# A nanobody against CutA, swap by swap

The starting design was a 115-residue nanobody that sat against the divalent-cation tolerance protein CutA, from the FCB group, using both CDR3 and its framework.

Target: MSETGVHLVYSTTASEEEAAGIARVVVEERLAACANIIPTIRSIYRWQNKVEDDHEALLFLKTQSDCVPALISRIQTLHTYELPDIIALPLERGYQPYLDWVIDNTGSP

Starting nanobody: EVQLVESGGGLVQTGDSLRLSCAASGSVLSDYATAWFRQAPGKQRELVARVQSNGGTNYADFAKVRFTISRDTAKQTVYLQMSSLRPEDTAVYYCAVIDGRRQYWGQGTQVTVSS

The two are predicted to dock like this:
Amino acid sequence: MSETGVHLVYSTTASEEEAAGIARVVVEERLAACANIIPTIRSIYRWQNKVEDDHEALLFLKTQSDCVPALISRIQTLHTYELPDIIALPLERGYQPYLDWVIDNTGSP
Amino acid sequence: EVQLVESGGGLVQTGDSLRLSCAASGSVLSDYATAWFRQAPGKQRELVARVQSNGGTNYADFAKVRFTISRDTAKQTVYLQMSSLRPEDTAVYYCAVIDGRRQYWGQGTQVTVSS
């Protein structure tokens, strides 16, 4: 199985402002090359034996595979949730010049 | 529904200690996670320390040696003991009560550390 060396990292936040704040930090620190934010999503989930139905923001980040552990750790310190959803998905394929750009803009220059 | 009032901030010198307090309304501290966050000018709010609902603690790297979070459930108060303060610790410090994905915030207390 081929792997691009690029990951998509997914997290949800209590508000768009929180997502944007996290995004700015991790992009500035070269832990991610870019961020995409969906300002409002509807989330249905179980918490302490109840089904919750809330609104959140959704944050997508693109980064090289080697940066994923540091990115997860950094998001954890910025996130306000008790148990934040920070999930990494390896990308199988993509437009190579874009993937190269992700790698060039993450990690050490 | 939940009210949080921080106190104990102020102007101090490098190397000083300072204790922040956060009074919570009702009996929320025994049931929920509690935390301190801080926001320096021009920077994103960041976690300082958290006590999980089950009692476990988490500290940011900058805080794990110098800062201690604690709580007194009888007084419904959360504390942040800060020692060896540095100018980079200058920020507004916010108390939070956290129930999973829901947060209740205080208004913040300013800590200013001069060189």

Numbering runs sequentially along each chain, without an antibody scheme. All structures and effects on binding described here were computed, and none was measured.

The nanobody's framework rested on the target's helices, with Q44 against target G21, V25 and L78, and L47 hydrogen-bonded to T77, backbone to backbone. Binder F37, Q103 and W105 gathered around T80 in a target loop, while binder A33, I98 and G100 met nearby E82. CDR3 also reached the target's strands, where D99 bonded to W47 and the arginines at 101 and 102 found acidic partners.

Each candidate was made from the best design up to that point, the parent sequence, and compared with it.

## CDR2 and the edge of the site

The first candidate carried S53Y and N58L in CDR2, where neither original residue touched the target consistently. Predicted binding was stronger, and this became the parent sequence. Y53 still had no steady partner, but L58 lay against Q76 on a target helix. Binder R50 now leaned on target E82 and hydrogen-bonded to its backbone, and binder Q52 bonded to E82 too. The added leucine surface and closer CDR2 fit may both have helped, though the swaps were not separated.

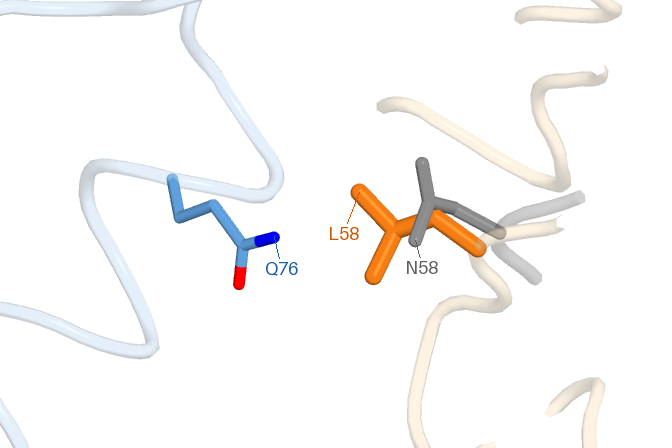
N58L beside target Q76, with the old side chain in gray, the new one in orange and target residues in blue. In every panel, a dashed line is a polar contact in that particular model; the text follows the consensus of the predictions, so the two can differ.

## The arginines facing target E82 and E56

R50M came with R101E. Binder R50 had engaged target E82, while R101 in CDR3 had lain against target Y45, Y81 and E56, forming a salt bridge with the last. Predicted affinity fell sharply, and the complex could not be placed with confidence. A glutamate facing E56 would presumably turn attraction into repulsion.

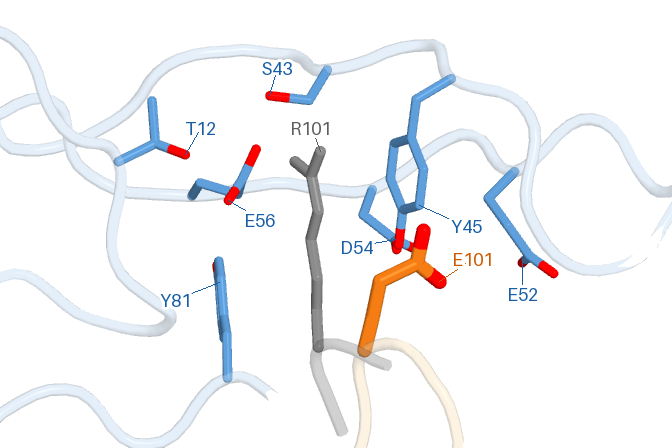
R101E, laid onto the parent's pose, near target Y45, E56 and Y81.

R50N and R101S put short polar groups in place of the same arginines, the partners of target E82 and E56. This candidate came out far behind in the prediction, with no reliable binding mode. Neither swap introduced a negative charge, so losing reach and positive charge may have been enough.

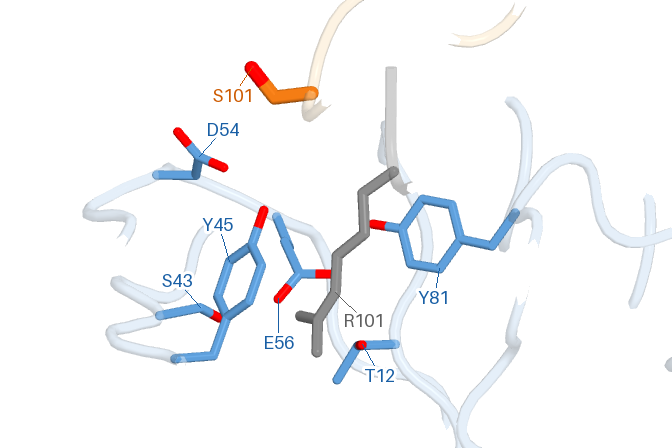
R101S, overlaid on the parent's pose, with target Y45, E56 and Y81.

Longer neutral side chains, R50Q and R101M, were then tried at those contacts with target E82 and E56. Predicted binding was much weaker and the pose uncertain. Methionine can mimic arginine's greasy stem against tyrosines, but it cannot form a salt bridge, which may have mattered.

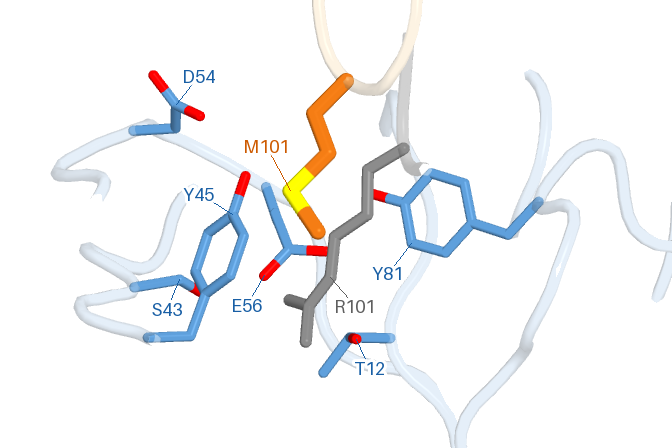
R101M among target Y45, E56 and Y81.

## CDR3 between the target's loop and strands

R50Q appeared again with G100N. Both old residues had hydrogen-bonded to target E82, the glycine through its backbone. Predicted affinity dropped steeply, leaving no dependable pose. Glycine allows tight approaches and unusual backbone angles, so asparagine may have disturbed the fit, although R50Q could also account for the loss.

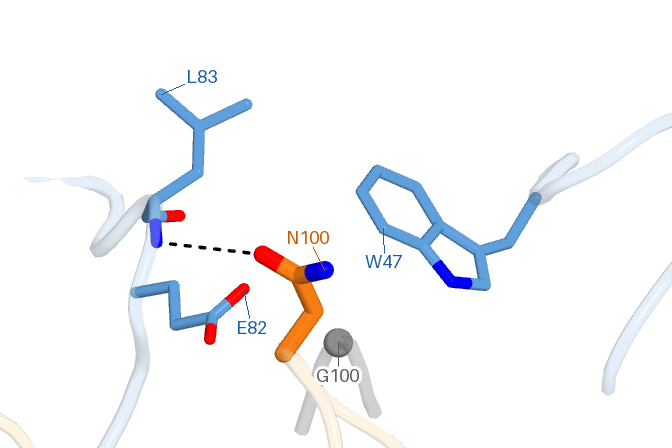
G100N near target W47, E82 and L83.

D99T and G100R changed neighboring CDR3 residues. D99 had bonded to target W47 while sitting close to the like-charged E82, which G100 held. The candidate fell far behind in the prediction and found no convincing placement. Arginine near a glutamate looks attractive, but perhaps there was no room for it, and threonine may have lost the W47 bond.

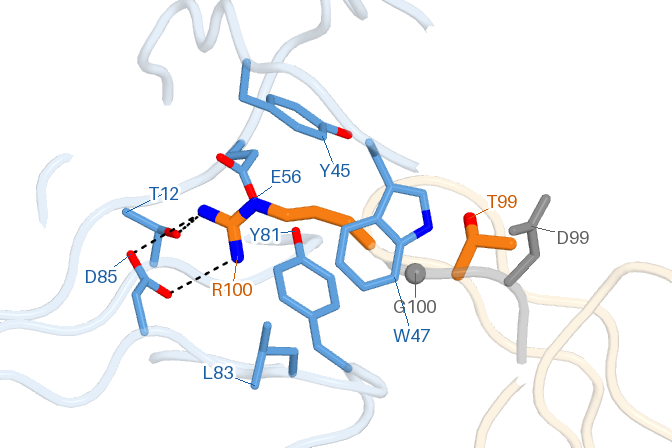
G100R and D99T with target Y45, W47, Y81 and L83.

R101I and R102K altered the binder's bridges to target E56 and to target E52 and D54, respectively. Predicted binding became far weaker, and the pose was unresolved. Lysine preserved the charge at 102, making the neutral, branched isoleucine the likelier cause.

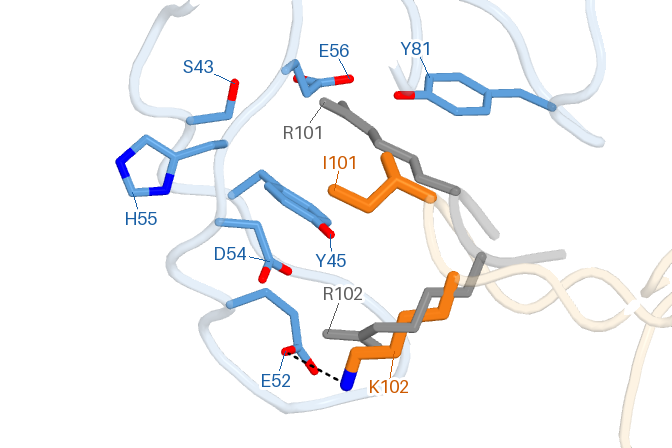
R101I and R102K beside target Y45, E52, D54 and E56.

I98V and G100S were small changes to CDR3 residues that both touched target E82. The fall in predicted affinity was large, with no trustworthy pose. Even serine may be too much at 100, though valine's shorter reach could have contributed.

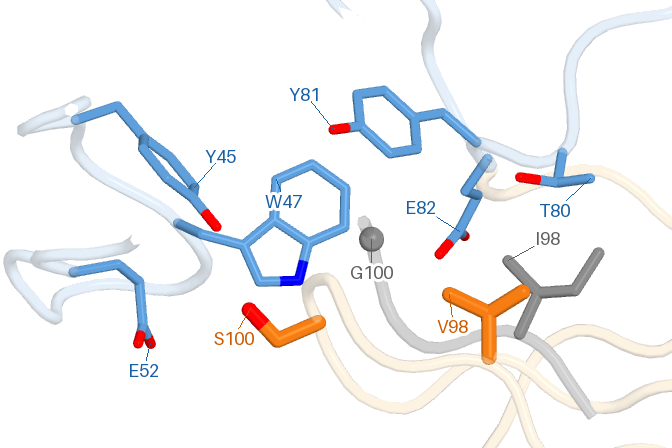
G100S and I98V, laid onto the parent's pose, near target W47, Y81 and E82.

D99E lengthened the acid that bonded to target W47, and R101Q neutralized the partner of target E56. The pair came out well behind in the prediction, without a settled binding mode. Glutamine can donate hydrogen bonds, but these would probably be a poor substitute for a charge pair.

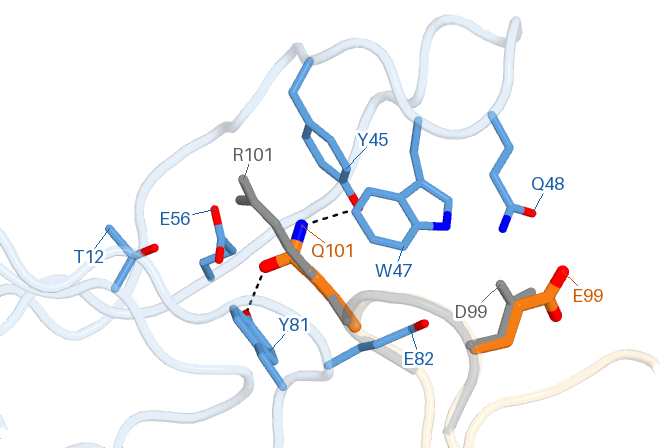
R101Q and D99E with target Y45, W47, E56 and E82.

D99E was next combined with R101L, again changing the contacts with target W47 and with Y45, Y81 and E56. Predicted binding was again much weaker, and no firm pose emerged. Leucine might suit the tyrosines but would leave E56 without its counter-charge; the cost of D99E itself remained unknown.

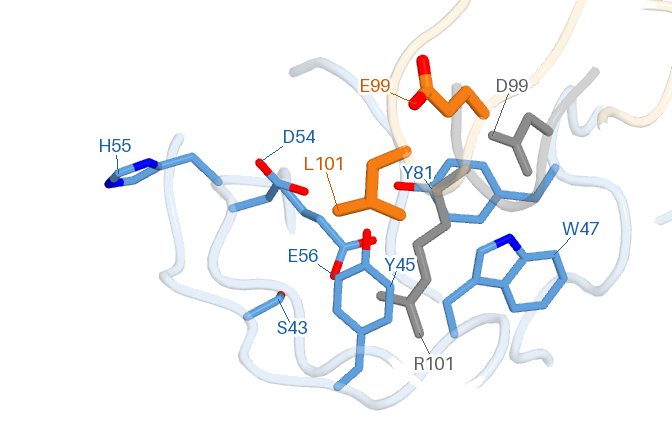
R101L and D99E near target Y45, W47, E56 and Y81.

D99A and G100M replaced the binder's acid at target W47 and its glycine at target E82. Predicted affinity plunged, and the placement was unreliable. Alanine has no side-chain hydrogen-bond acceptor, and methionine may have crowded the backbone contact.

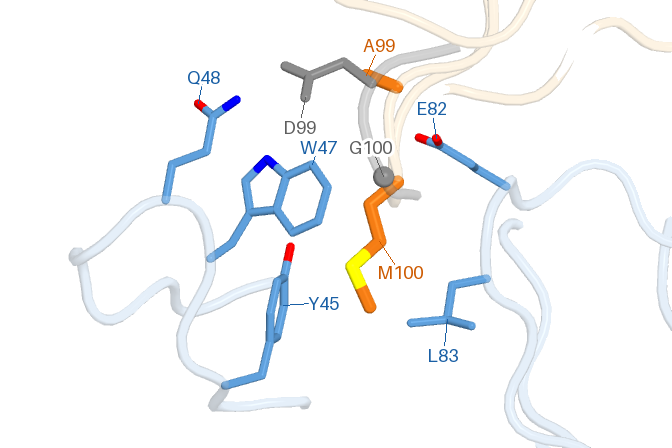
G100M and D99A beside target W47, E82 and L83.

## Around target T80, Y81 and E82

N54G changed a CDR2 residue with no lasting target contact, while Q103M replaced a CDR3 glutamine that lay against target T80 and hydrogen-bonded to it. This candidate came out behind in the prediction. G54 remained out of steady contact, and M103 kept the packing without the hydrogen bond. Binder Q44 also lost target L78, and binder Q52 its bond to target E82. Position 103 may prefer a polar tip, although the glycine could have loosened CDR2.

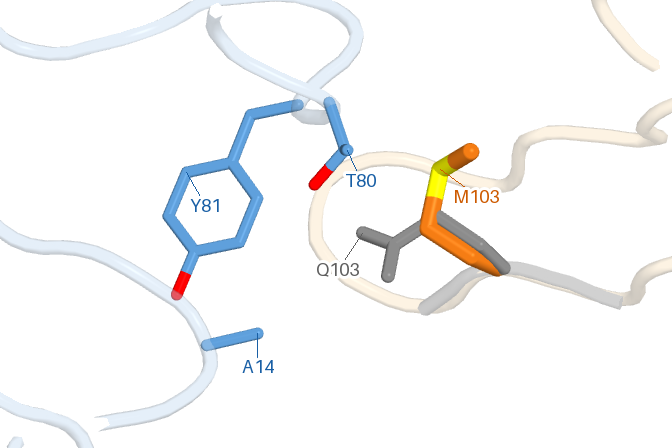
Q103M near target A14, T80 and Y81.

D99T was paired with G100L, at the binder's hydrogen bonds to target W47 and E82. Predicted binding was far weaker, with no credible pose. As with the other glycine replacements, a side chain may have obstructed the approach to E82, but D99T again confounded the reading.

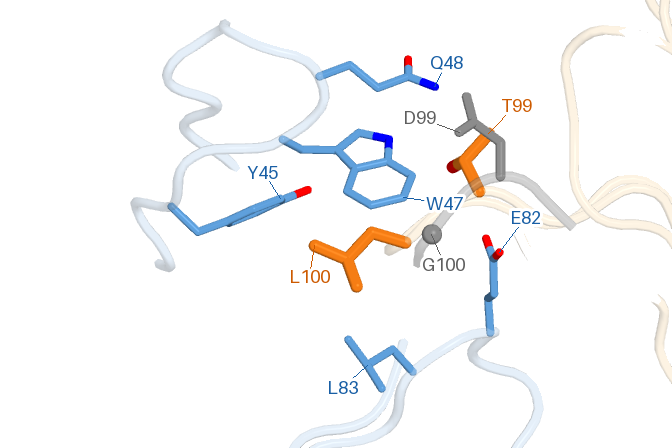
G100L and D99T with target W47, E82 and L83.

I98L and R101K changed the residue resting on target E82 and the one lying against target Y45, Y81 and E56. Predicted affinity rose, and both swaps entered the parent sequence. L98 still touched E82, while K101 kept the tyrosine contacts and the E56 salt bridge. Binder Q103 shifted its hydrogen bond to the backbone of target T80, and binder R50 stopped packing against E82. These nearly unchanged contacts did not explain the gain. Lysine was, however, the only replacement at 101 to retain a positive charge, which suggests why it was tolerated.

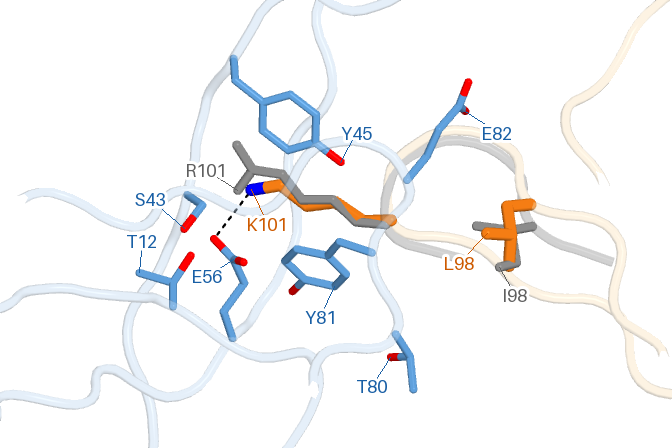
R101K and I98L among target Y45, E56, Y81 and E82.

L98A shortened the side chain on target E82, and D99L replaced the acid bonded to target W47. Predicted binding was much weaker. A98 only grazed E82, and L99 leaned on W47 without a hydrogen bond. Binder G100 lost its backbone pairing with E82, and binder E46 its salt bridge to target R74. New bonds from binder R50 to the target's Y81 backbone and from Q103 to T80 apparently did not compensate. Residues 98 and 99 may help hold the glycine in position.

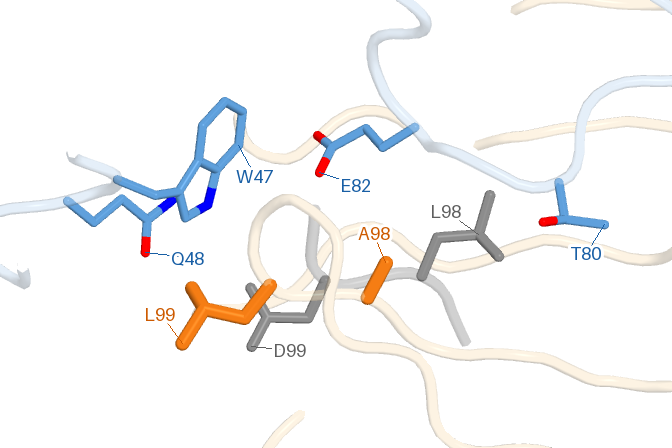
D99L and L98A near target W47, T80 and E82.

T57I altered a CDR2 residue without a regular partner, and Q103R replaced the glutamine that rested on target T80 and bonded to its backbone. The candidate came out ahead in the prediction and became the parent sequence. I57 made no steady contact. R103 hydrogen-bonded to T80, packed against T80 and Y81, and reached E18 on a target helix to form a salt bridge. That combination of length, hydrogen bonding and charge is the likeliest explanation, though T57I was not tested alone.

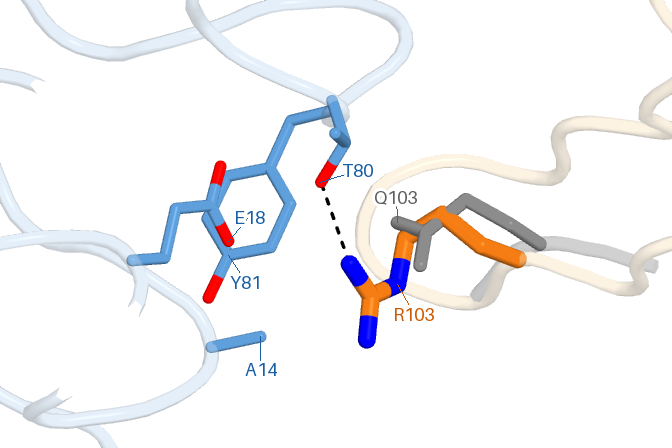
Q103R with target A14, E18, T80 and Y81.

R50P was tried with K101T. By then binder R50 only brushed target Q76, Y81 and E82, whereas K101 still met the tyrosines and bridged to target E56. Predicted affinity fell a long way, and the pose became uncertain. Threonine lacks lysine's reach and charge, and proline may have distorted the nanobody's backbone.

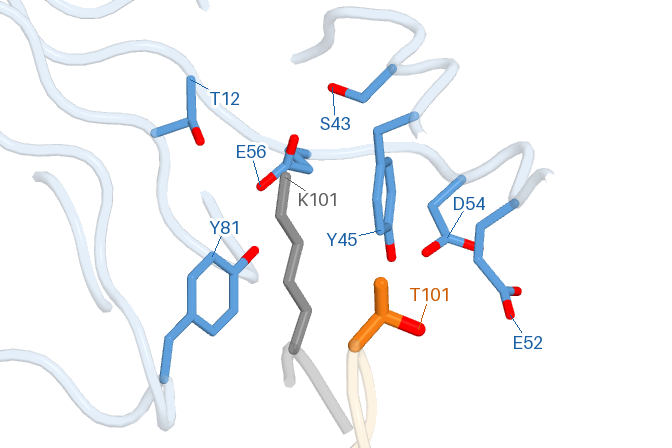
K101T, overlaid on the parent's pose, near target Y45, E56 and Y81.

R50I and L98Y replaced that lightly touching arginine and the leucine on target E82. This pair landed far behind in the prediction, without a well-defined pose. Tyrosine may have been too bulky, or R50 may have mattered more than its sparse contacts implied, perhaps by offsetting nearby negative charge.

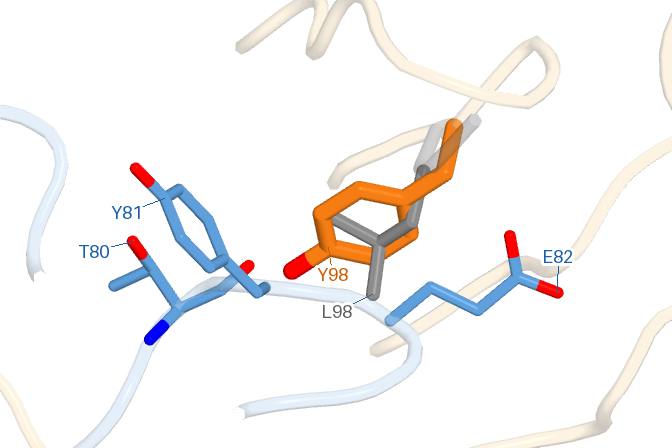
L98Y, laid onto the parent's pose, beside target T80, Y81 and E82.

## What this surface of CutA wants

The best design overall carried S53Y, T57I, N58L, I98L, R101K and Q103R. Its interface was confidently modelled, and its predicted binding was much stronger than that of the starting design.

Final nanobody: EVQLVESGGGLVQTGDSLRLSCAASGSVLSDYATAWFRQAPGKQRELVARVQYNGGILYADFAKVRFTISRDTAKQTVYLQMSSLRPEDTAVYYCAVLDGKRRYWGQGTQVTVSS

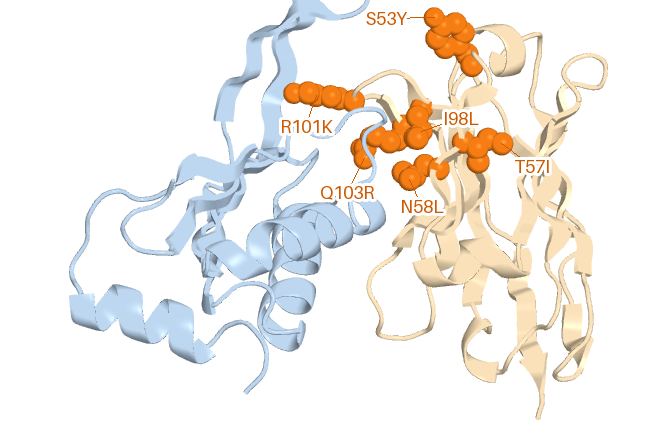
The final complex, with the target in pale blue, the binder in pale orange and side chains that differ from the start as orange spheres.

The predictions favored a binder that wraps the target's T80–E82 loop and supplies long, positive side chains to the surrounding acids. That meant lysine or arginine at binder 101 for target E56, and arginine at 103 for target E18, with R102 retained opposite target E52. Against target E82, they favored glycine at 100 and leucine or isoleucine at 98, with D99 bonding to target W47.

Binder L58 added a contact with target Q76. The framework supported the pose through F37 and W105 on target T80, L47 on T77, Q44 on G21 and V25, and E46 opposite R74, though none of these was varied.

The predictions argued against a neutral or acidic residue at 101, any side chain at 100, much smaller or larger residues at 98, and replacing R50 or D99. Because every swap came with a partner, these preferences remain inferences from recurring patterns.